# Mutating a minibinder against a DUF3783 domain-containing protein

The starting design was an 89-residue helical minibinder, modelled against a DUF3783 domain-containing protein from Acetoanaerobium.

Target sequence: MEKIILYGLNDERTKQIHELLNNHGFENIKFISNEMSNCITGFLHDLDGYTPDRKDGVKAPEIEFMMISGFDGERINQLVSAFKTNQIERPVTSALTPSNKDWIFADLVNEVYEEHLYMTSQMNNQK

Starting binder sequence: SEEEAEELMREIEEVMRKYRGDEEVREILKILRQRLASLASAGDEEDFEDFVAALRIYLERLRSVPKPGEKSPRAVQRVIRYPPEALLQ

This is the structural model for those sequences.
Amino acid sequence: MEKIILYGLNDERTKQIHELLNNHGFENIKFISNEMSNCITGFLHDLDGYTPDRKDGVKAPEIEFMMISGFDGERINQLVSAFKTNQIERPVTSALTPSNKDWIFADLVNEVYEEHLYMTSQMNNQK
Amino acid sequence: SEEEAEELMREIEEVMRKYRGDEEVREILKILRQRLASLASAGDEEDFEDFVAALRIYLERLRSVPKPGEKSPRAVQRVIRYPPEALLQ
Repeated sequence: MEKIILYGLNDERTKQIHELLNNHGFENIKFISNEMSNCITGFLHDLDGYTPDRKDGVKAPEIEFMMISGFDGERINQLVSAFKTNQIERPVTSALTPSNKDWIFADLVNEVYEEHLYMTSQMNNQK
Repeated sequence: SEEEAEELMREIEEVMRKYRGDEEVREILKILRQRLASLASAGDEEDFEDFVAALRIYLERLRSVPKPGEKSPRAVQRVIRYPPEALLQ
């Protein structure tokens, strides 16, 4: 089952992206508040076996973020295309994996953001 | 280009053989192969070039791991099992 988790959006961006996704056949959408960012990623994805445990002292990331699960390559192409063809900026995005489901969500968000910065730098070097 | 896509298909297959004991990485590679095929046939050159740039970086990371599937630093294991930017380009 496909699922999309959205984090860090303001009200305007929430309405914009929610409508975009629904209009393109993406229906299982969950919004995460900043105060939930210190939960385990698997819990936020509603996976069995995860508790609502939270890690104290975790700073809530101040970026937009999207996390997907249950997508194959064709559906990922459709998701990315929906944002591009409608000229709507896509949040920094990752996908749920067996390894990252056990991370504190805020740590995962920061890690993916650092990866985004690194990839952008490397792609510019390759022109 | 179609030549570039064919080369990358072969590179993905080679890396998949290196990672035969790591189903998580192999599943990421299967998705990337599916995306590569779709983008190569779609005709949007800018999207293809962006995806290929990210894919090459990910493949290089996978090649640089000396013994896939064995114990290694936690950060290395997370980087290769992360859905890379290429998955989402």

The binder's second helix reached target T97–S99 at one end and G73–N77 at the other. Its third helix ran from target K84 to the helix bearing E115 and M123. Its fourth helix met target W103, and its tail lay across the T93–A95 strand and neighboring helices.

All structures and binding effects described here were predicted by computation, not measured. Mutations always refer to the binder, and each design was built on and compared with the incumbent, the best design up to that point.

## Q34L and A53L

Binder Q34 hydrogen-bonded to the backbone of target G73, and A53 rested against target M123. Changing both to leucine was predicted to be strongly deleterious. L53 extended its reach to target Q126, but L34 only grazed G73. Leucine's side chain cannot hydrogen-bond, a plausible cost at position 34, although neither mutation was tested alone.

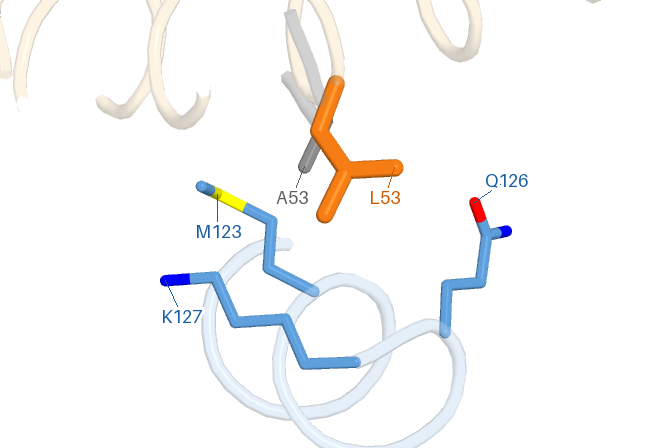
A53L beside target M123, Q126 and K127, with the old side chain gray, the new one orange and target residues blue. Here and below, any dashes link polar atoms that lie close in one sampled model; only those that persist from model to model count as bonds in the text.

## I31S

Binder I31 made only light contact with target F71, G73 and I76. With serine there, predicted affinity decreased. S31 no longer reached F71, and among several nearby shifts, binder S38 lost its hydrogen bond to target N77. The isoleucine may have helped seat the second helix despite touching so little of the target.

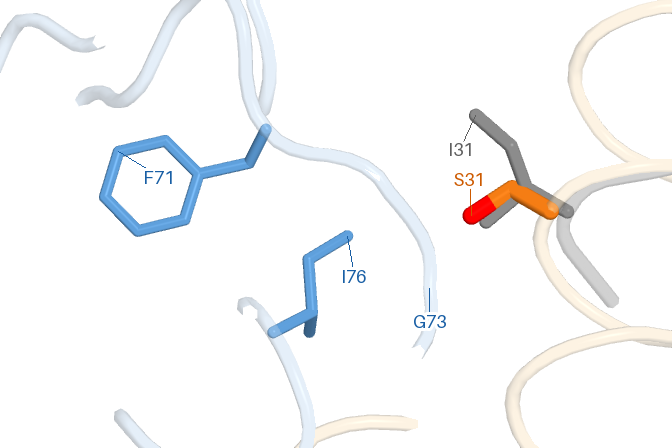
I31S with target F71, G73 and I76.

## E24R and E85T

Binder E24 hydrogen-bonded to target T97 and S99, and E85 to target H116. Replacing them with arginine and threonine put the design far behind in the prediction. No reliable binding arrangement emerged. Arginine reverses the charge and threonine shortens the reach, so either could have disrupted a polar contact.

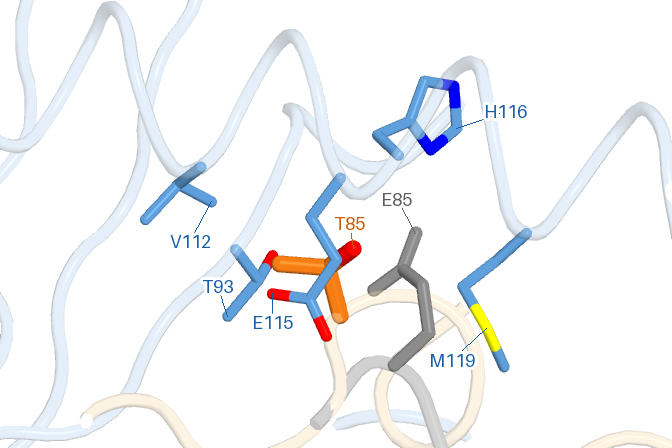
E85T with target T93, V112, E115, H116 and M119.

## R35E and A54P

Binder R35 lay along target G73, I76 and N77 and hydrogen-bonded to N77, while A54 brushed target M119 and M123. The calculation heavily disfavored this pair and could not place the binder with confidence. Reversing the charge at 35 might have been responsible, but so might proline, which tends to break helices.

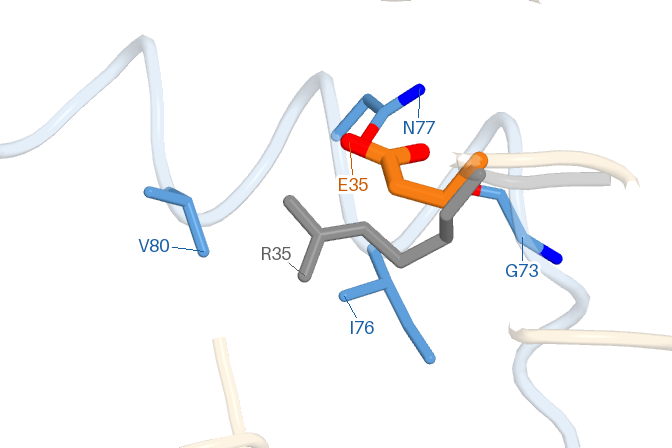
R35E, with the variant laid onto the earlier design's pose, near target G73, I76, N77 and V80.

## R61M

Binder R61 formed a salt bridge with target E115 and leaned on Y118. Methionine in its place caused a large decrease in predicted affinity. M61 kept the Y118 contact but could not pair with E115, and some distant contacts also slipped. A long, flexible side chain was apparently insufficient without the positive charge.

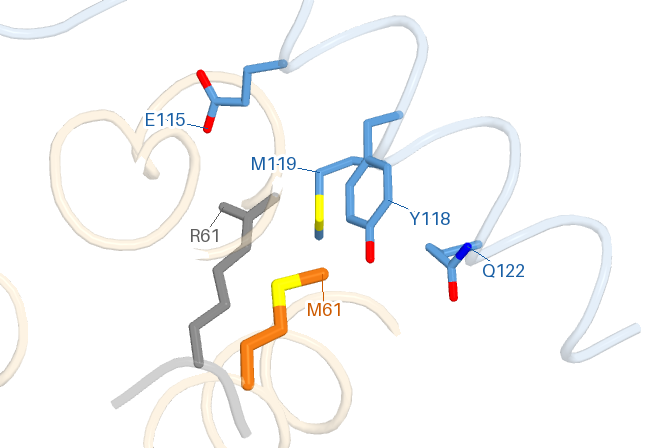
R61M with target E115, Y118, M119 and Q122.

## R35P

Here proline alone replaced binder R35, the residue spanning target G73, I76 and N77. The design came out behind in the prediction. P35 scarcely reached N77, and binder Q34 and S38 lost their hydrogen bonds to target G73 and N77. Proline probably both removed a useful side chain and distorted the surrounding helical turn.

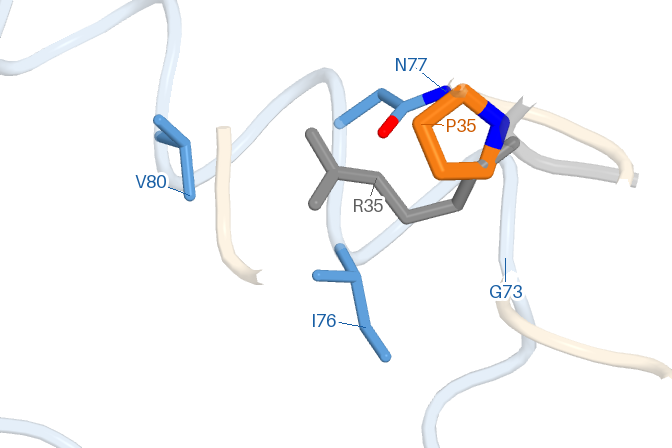
R35P with target G73, I76, N77 and V80.

## A54L

Binder A54, just within reach of target M119 and M123, became leucine. This was predicted to be deleterious. L54 sat more fully against both methionines, and binder I57 gained contact with target Q126. Those contacts did not explain the loss, a reminder that more contact need not mean a better design.

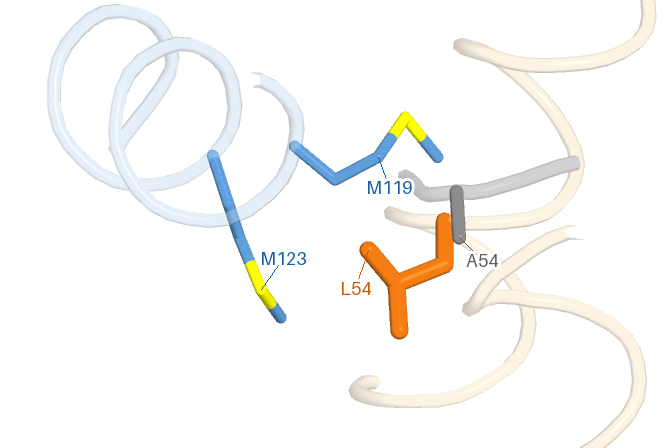
A54L with target M119 and M123.

## Q34R and R61E

This design changed binder Q34, which bonded to the backbone of target G73, and R61, the partner of target E115. It fell far behind in the prediction, and its placement on the target was uncertain. E61 would face a like charge in E115, a likely penalty, though the contribution of R34 could not be separated.

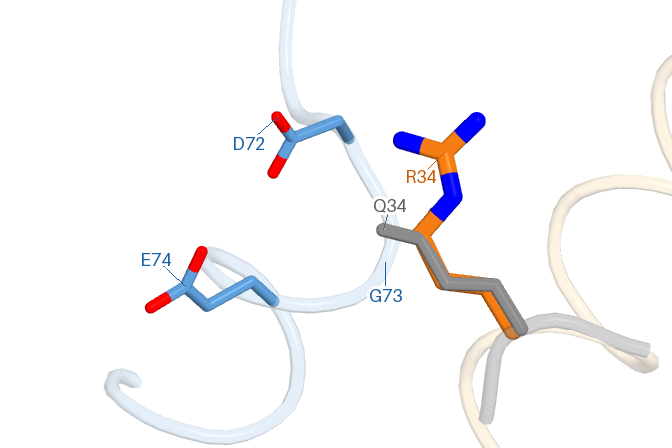
Q34R with target D72, G73 and E74.

## R78V

Binder R78 rested on target W103. Substituting valine was predicted to be neutral, so the incumbent stayed. The binder adopted a different pose, however, with V78 against target A95. The tie therefore compared two arrangements and did not show that valine could replace arginine in the original one.

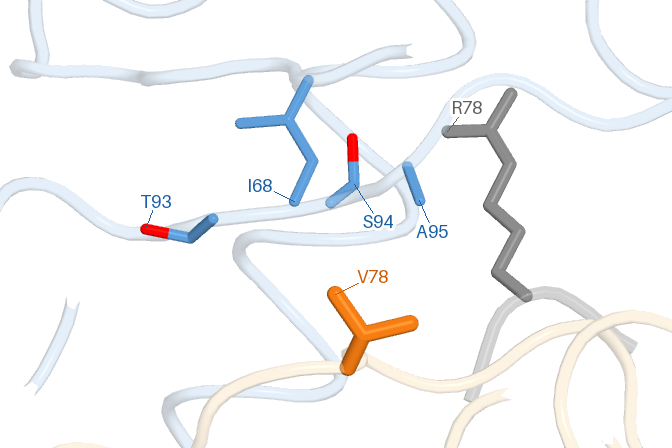
R78V, with the old binder laid onto the new pose, near target I68, T93, S94 and A95.

## D50S

Binder D50 made a glancing contact with target M123. Predicted affinity was essentially unchanged with serine. S50 touched M123 just as lightly, suggesting that the aspartate contributed little in this incumbent.

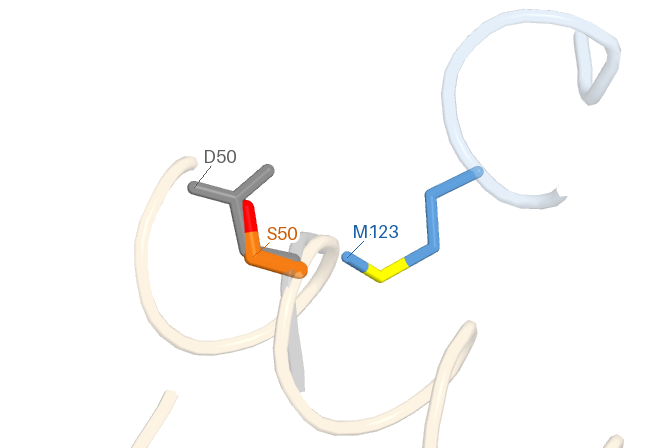
D50S with target M123.

## D50H and A54I

Binder D50 and A54 both skimmed target M123, with A54 also near M119. Histidine and isoleucine together came out level in the prediction. Both settled against M123 without a net benefit. Given the earlier leucine result, extra bulk at 54 had shown no advantage, though H50 could have masked an effect of I54.

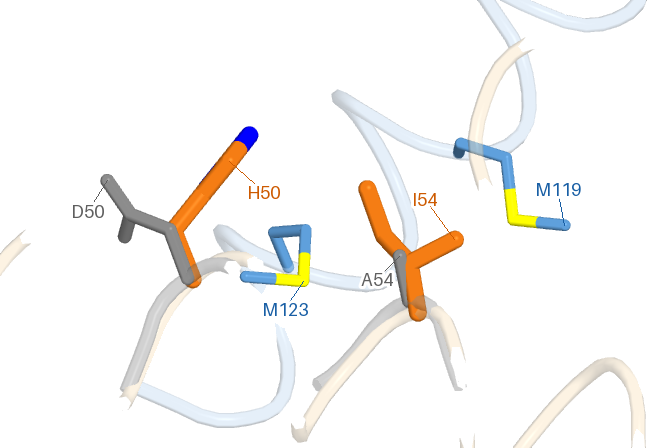
A54I and D50H with target M119 and M123.

## R61G

Glycine removed the binder side chain that paired with target E115 and touched Y118. The calculation strongly disfavored it. G61 held no lasting target contact, and binder A53, R78 and L88 also lost contacts. Glycine can destabilize a helix, but the missing positive charge was common to all the substitutions tried here and was the likelier shared cause.

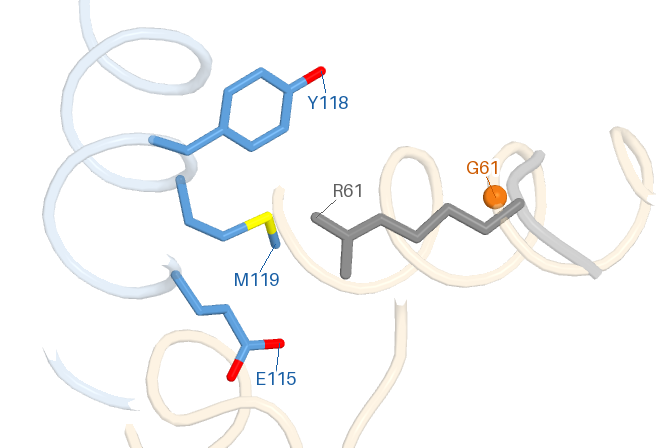
R61G with target E115, Y118 and M119.

## E85Y

Binder E85, in the tail, touched and hydrogen-bonded to target H116. Tyrosine was predicted to be beneficial, and this design became the incumbent. Y85 gave up the hydrogen bond but lay against target H116, M119 and M123, while binder R35 and L39 gained contacts with target N77. The broad aromatic ring probably covered this methionine-rich surface better than a carboxylate could.

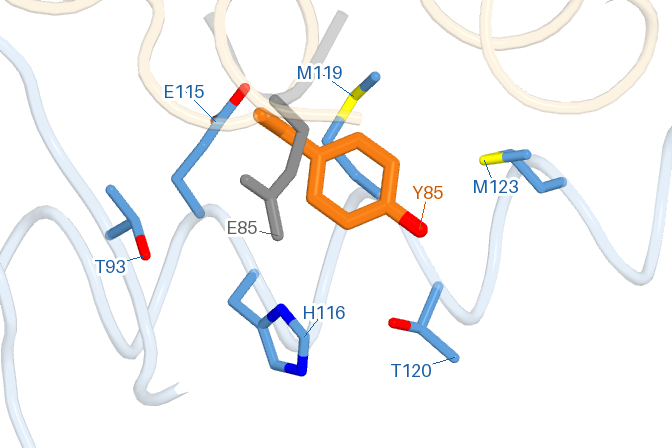
E85Y with target T93, E115, H116, M119, T120 and M123.

## R35K

In the incumbent carrying Y85, binder R35 touched target G73, I76 and N77, bonding to N77 through both side chain and backbone. Lysine lowered the predicted affinity. K35 retained all these contacts, so they offered no explanation. Arginine's flat, spread-out charged group may have fitted better, which would imply that charge alone was not enough.

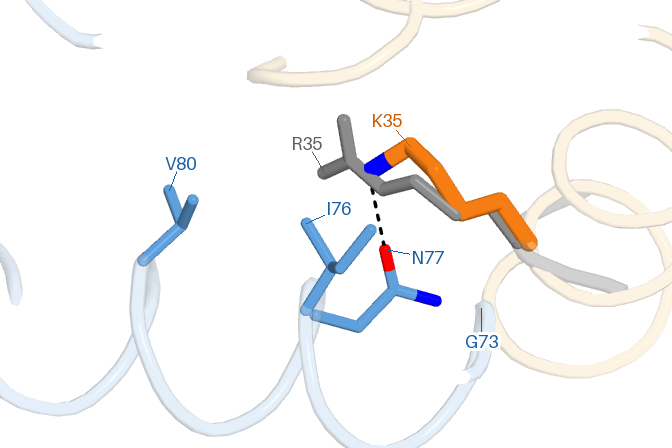
R35K with target G73, I76, N77 and V80.

## Y82I

Binder Y82 lay against target W103 in this incumbent. The calculation neither favored nor disfavored isoleucine, and it was not kept. I82 touched target W103 and E111, and its backbone hydrogen-bonded to target S94 and N100. The tail seemed able to adjust to a smaller hydrophobic residue.

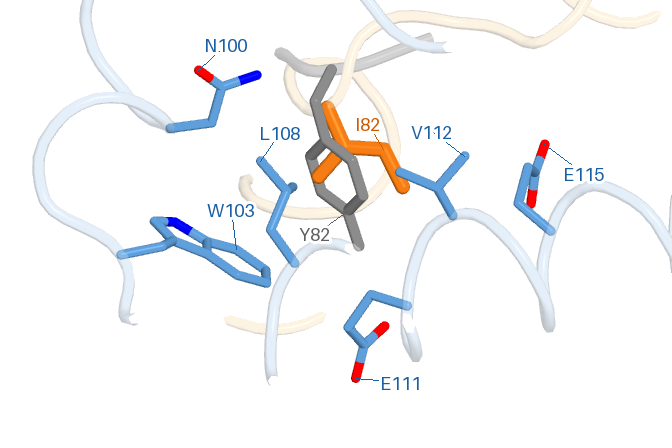
Y82I with target N100, W103, L108, E111, V112 and E115.

## I57S and R78W

Binder I57 contacted target M119, while R78 rested on target W103 and now also formed a salt bridge with E111. With serine and tryptophan, predicted affinity decreased sharply. S57 still touched M119 and W78 still touched W103, but the salt bridge was gone. Since R78V had been neutral, albeit in another pose, the lost hydrophobic bulk at 57 was also a reasonable suspect.

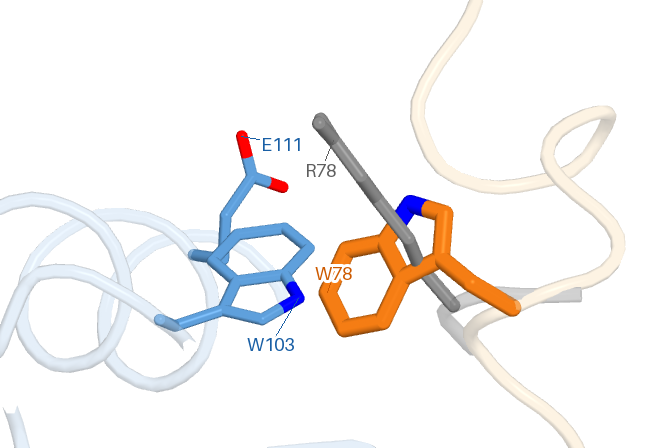
R78W with target W103 and E111.

## E46D and D47E

Binder E46 and D47 both formed salt bridges with target K84. Swapping the two acids was predicted to be neutral, leaving the incumbent in place. D46 hardly reached K84, while E47 touched it and hydrogen-bonded to target S81. The new contact may have offset the lost bridges, or those may have mattered little.

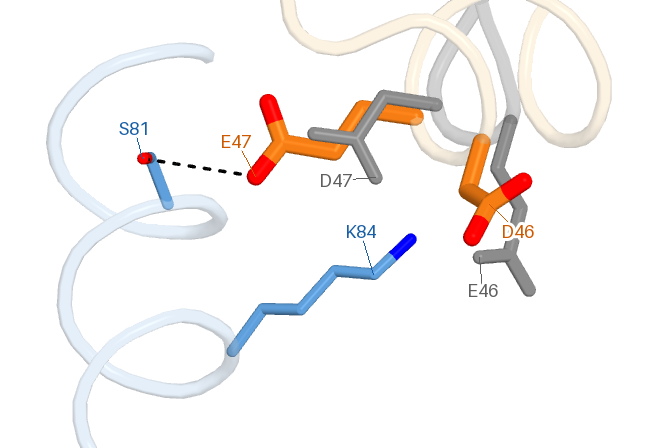
D47E and E46D with target S81 and K84.

## D47M and A53M

Binder D47 paired with target K84, and A53 touched target M123. Methionine at both positions came out ahead in the prediction, and the pair joined Y85 in a new incumbent. M47 spread over target N77, V80 and S81, and M53 over target M123, Q126 and K127, while binder D44 picked up a salt bridge with K84. Longer, flexible side chains probably filled space at both sites, but neither could be credited alone.

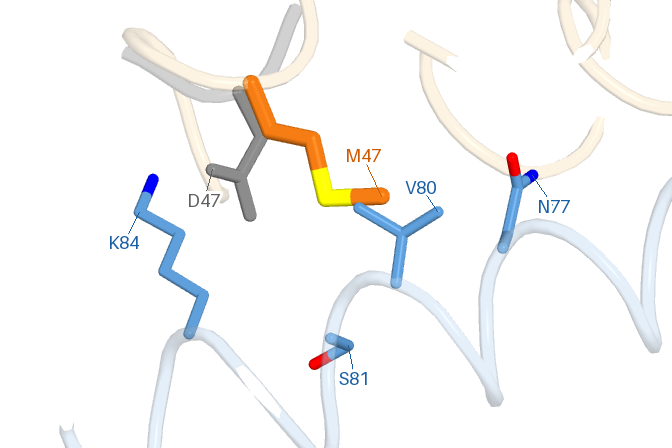
D47M with target N77, V80, S81 and K84.

## E24N and L39A

Binder E24 hydrogen-bonded to target T97 and S99 and touched P98, while L39 sat against target N77. Shortening both was disfavored by the calculation. N24 kept bonds to T97 and the S99 backbone but lost the S99 side-chain bond and the P98 contact, and A39 made only faint contact with N77. Neighboring binder residues gained contacts with T97 and P98, apparently too little to offset whichever shortening mattered.

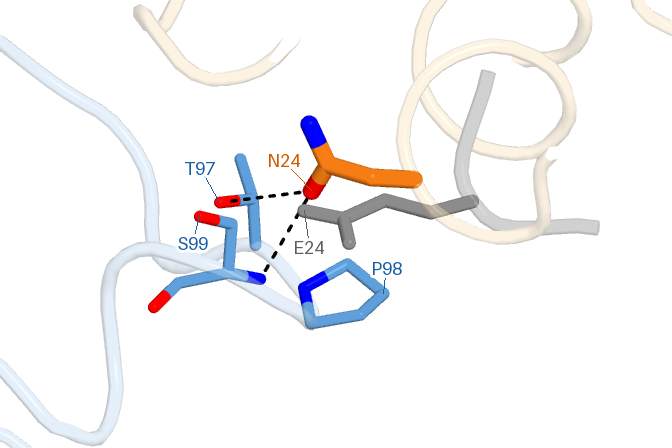
E24N with target T97, P98 and S99.

## The final design

The best design overall carried D47M, A53M and E85Y. It came out far ahead of the start in the prediction, with a confidently modelled interface.

Final binder sequence: SEEEAEELMREIEEVMRKYRGDEEVREILKILRQRLASLASAGDEEMFEDFVMALRIYLERLRSVPKPGEKSPRAVQRVIRYPPYALLQ

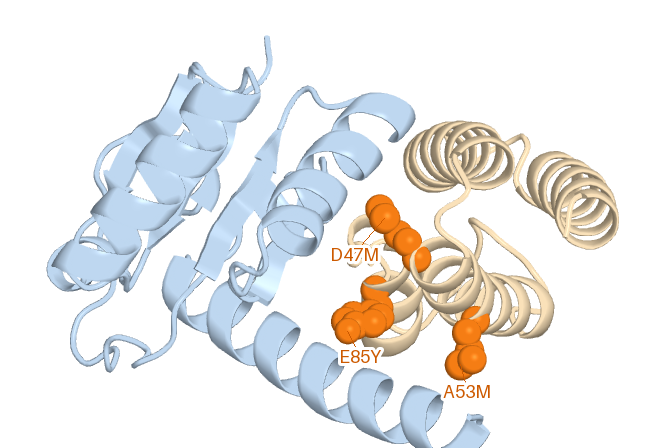
The final complex, with the target pale blue, the binder pale orange and side chains that differ from the start as orange spheres.

## What the predictions favor for this target

The predictions favored keeping arginine at binder 61, opposite target E115, and at binder 35, along target G73–N77, where even lysine fell short. They also supported binder I31 near target F71. Binder E24 at target T97 and S99, Q34 at the G73 backbone, L39 at N77 and I57 at M119 appeared worth keeping, though they were changed only in pairs.

The predicted gains came from large, uncharged side chains: tyrosine at binder 85 over target H116, M119 and M123, and methionines together at 47 and 53, facing target N77–S81 and M123–K127. Binder D44 and E46 supplied acidic partners for target K84. Binder P83 and L88 held the tail against the target's T93–A95 strand in the model but were never varied. Binder positions 50 and 82 tolerated the substitutions tried.

The calculations argued against removing the charge at binder 61, placing proline in the contact helices, shrinking I31 to serine or putting leucine at 54. Added bulk was favored only at particular sites, alongside the polar contacts already in place.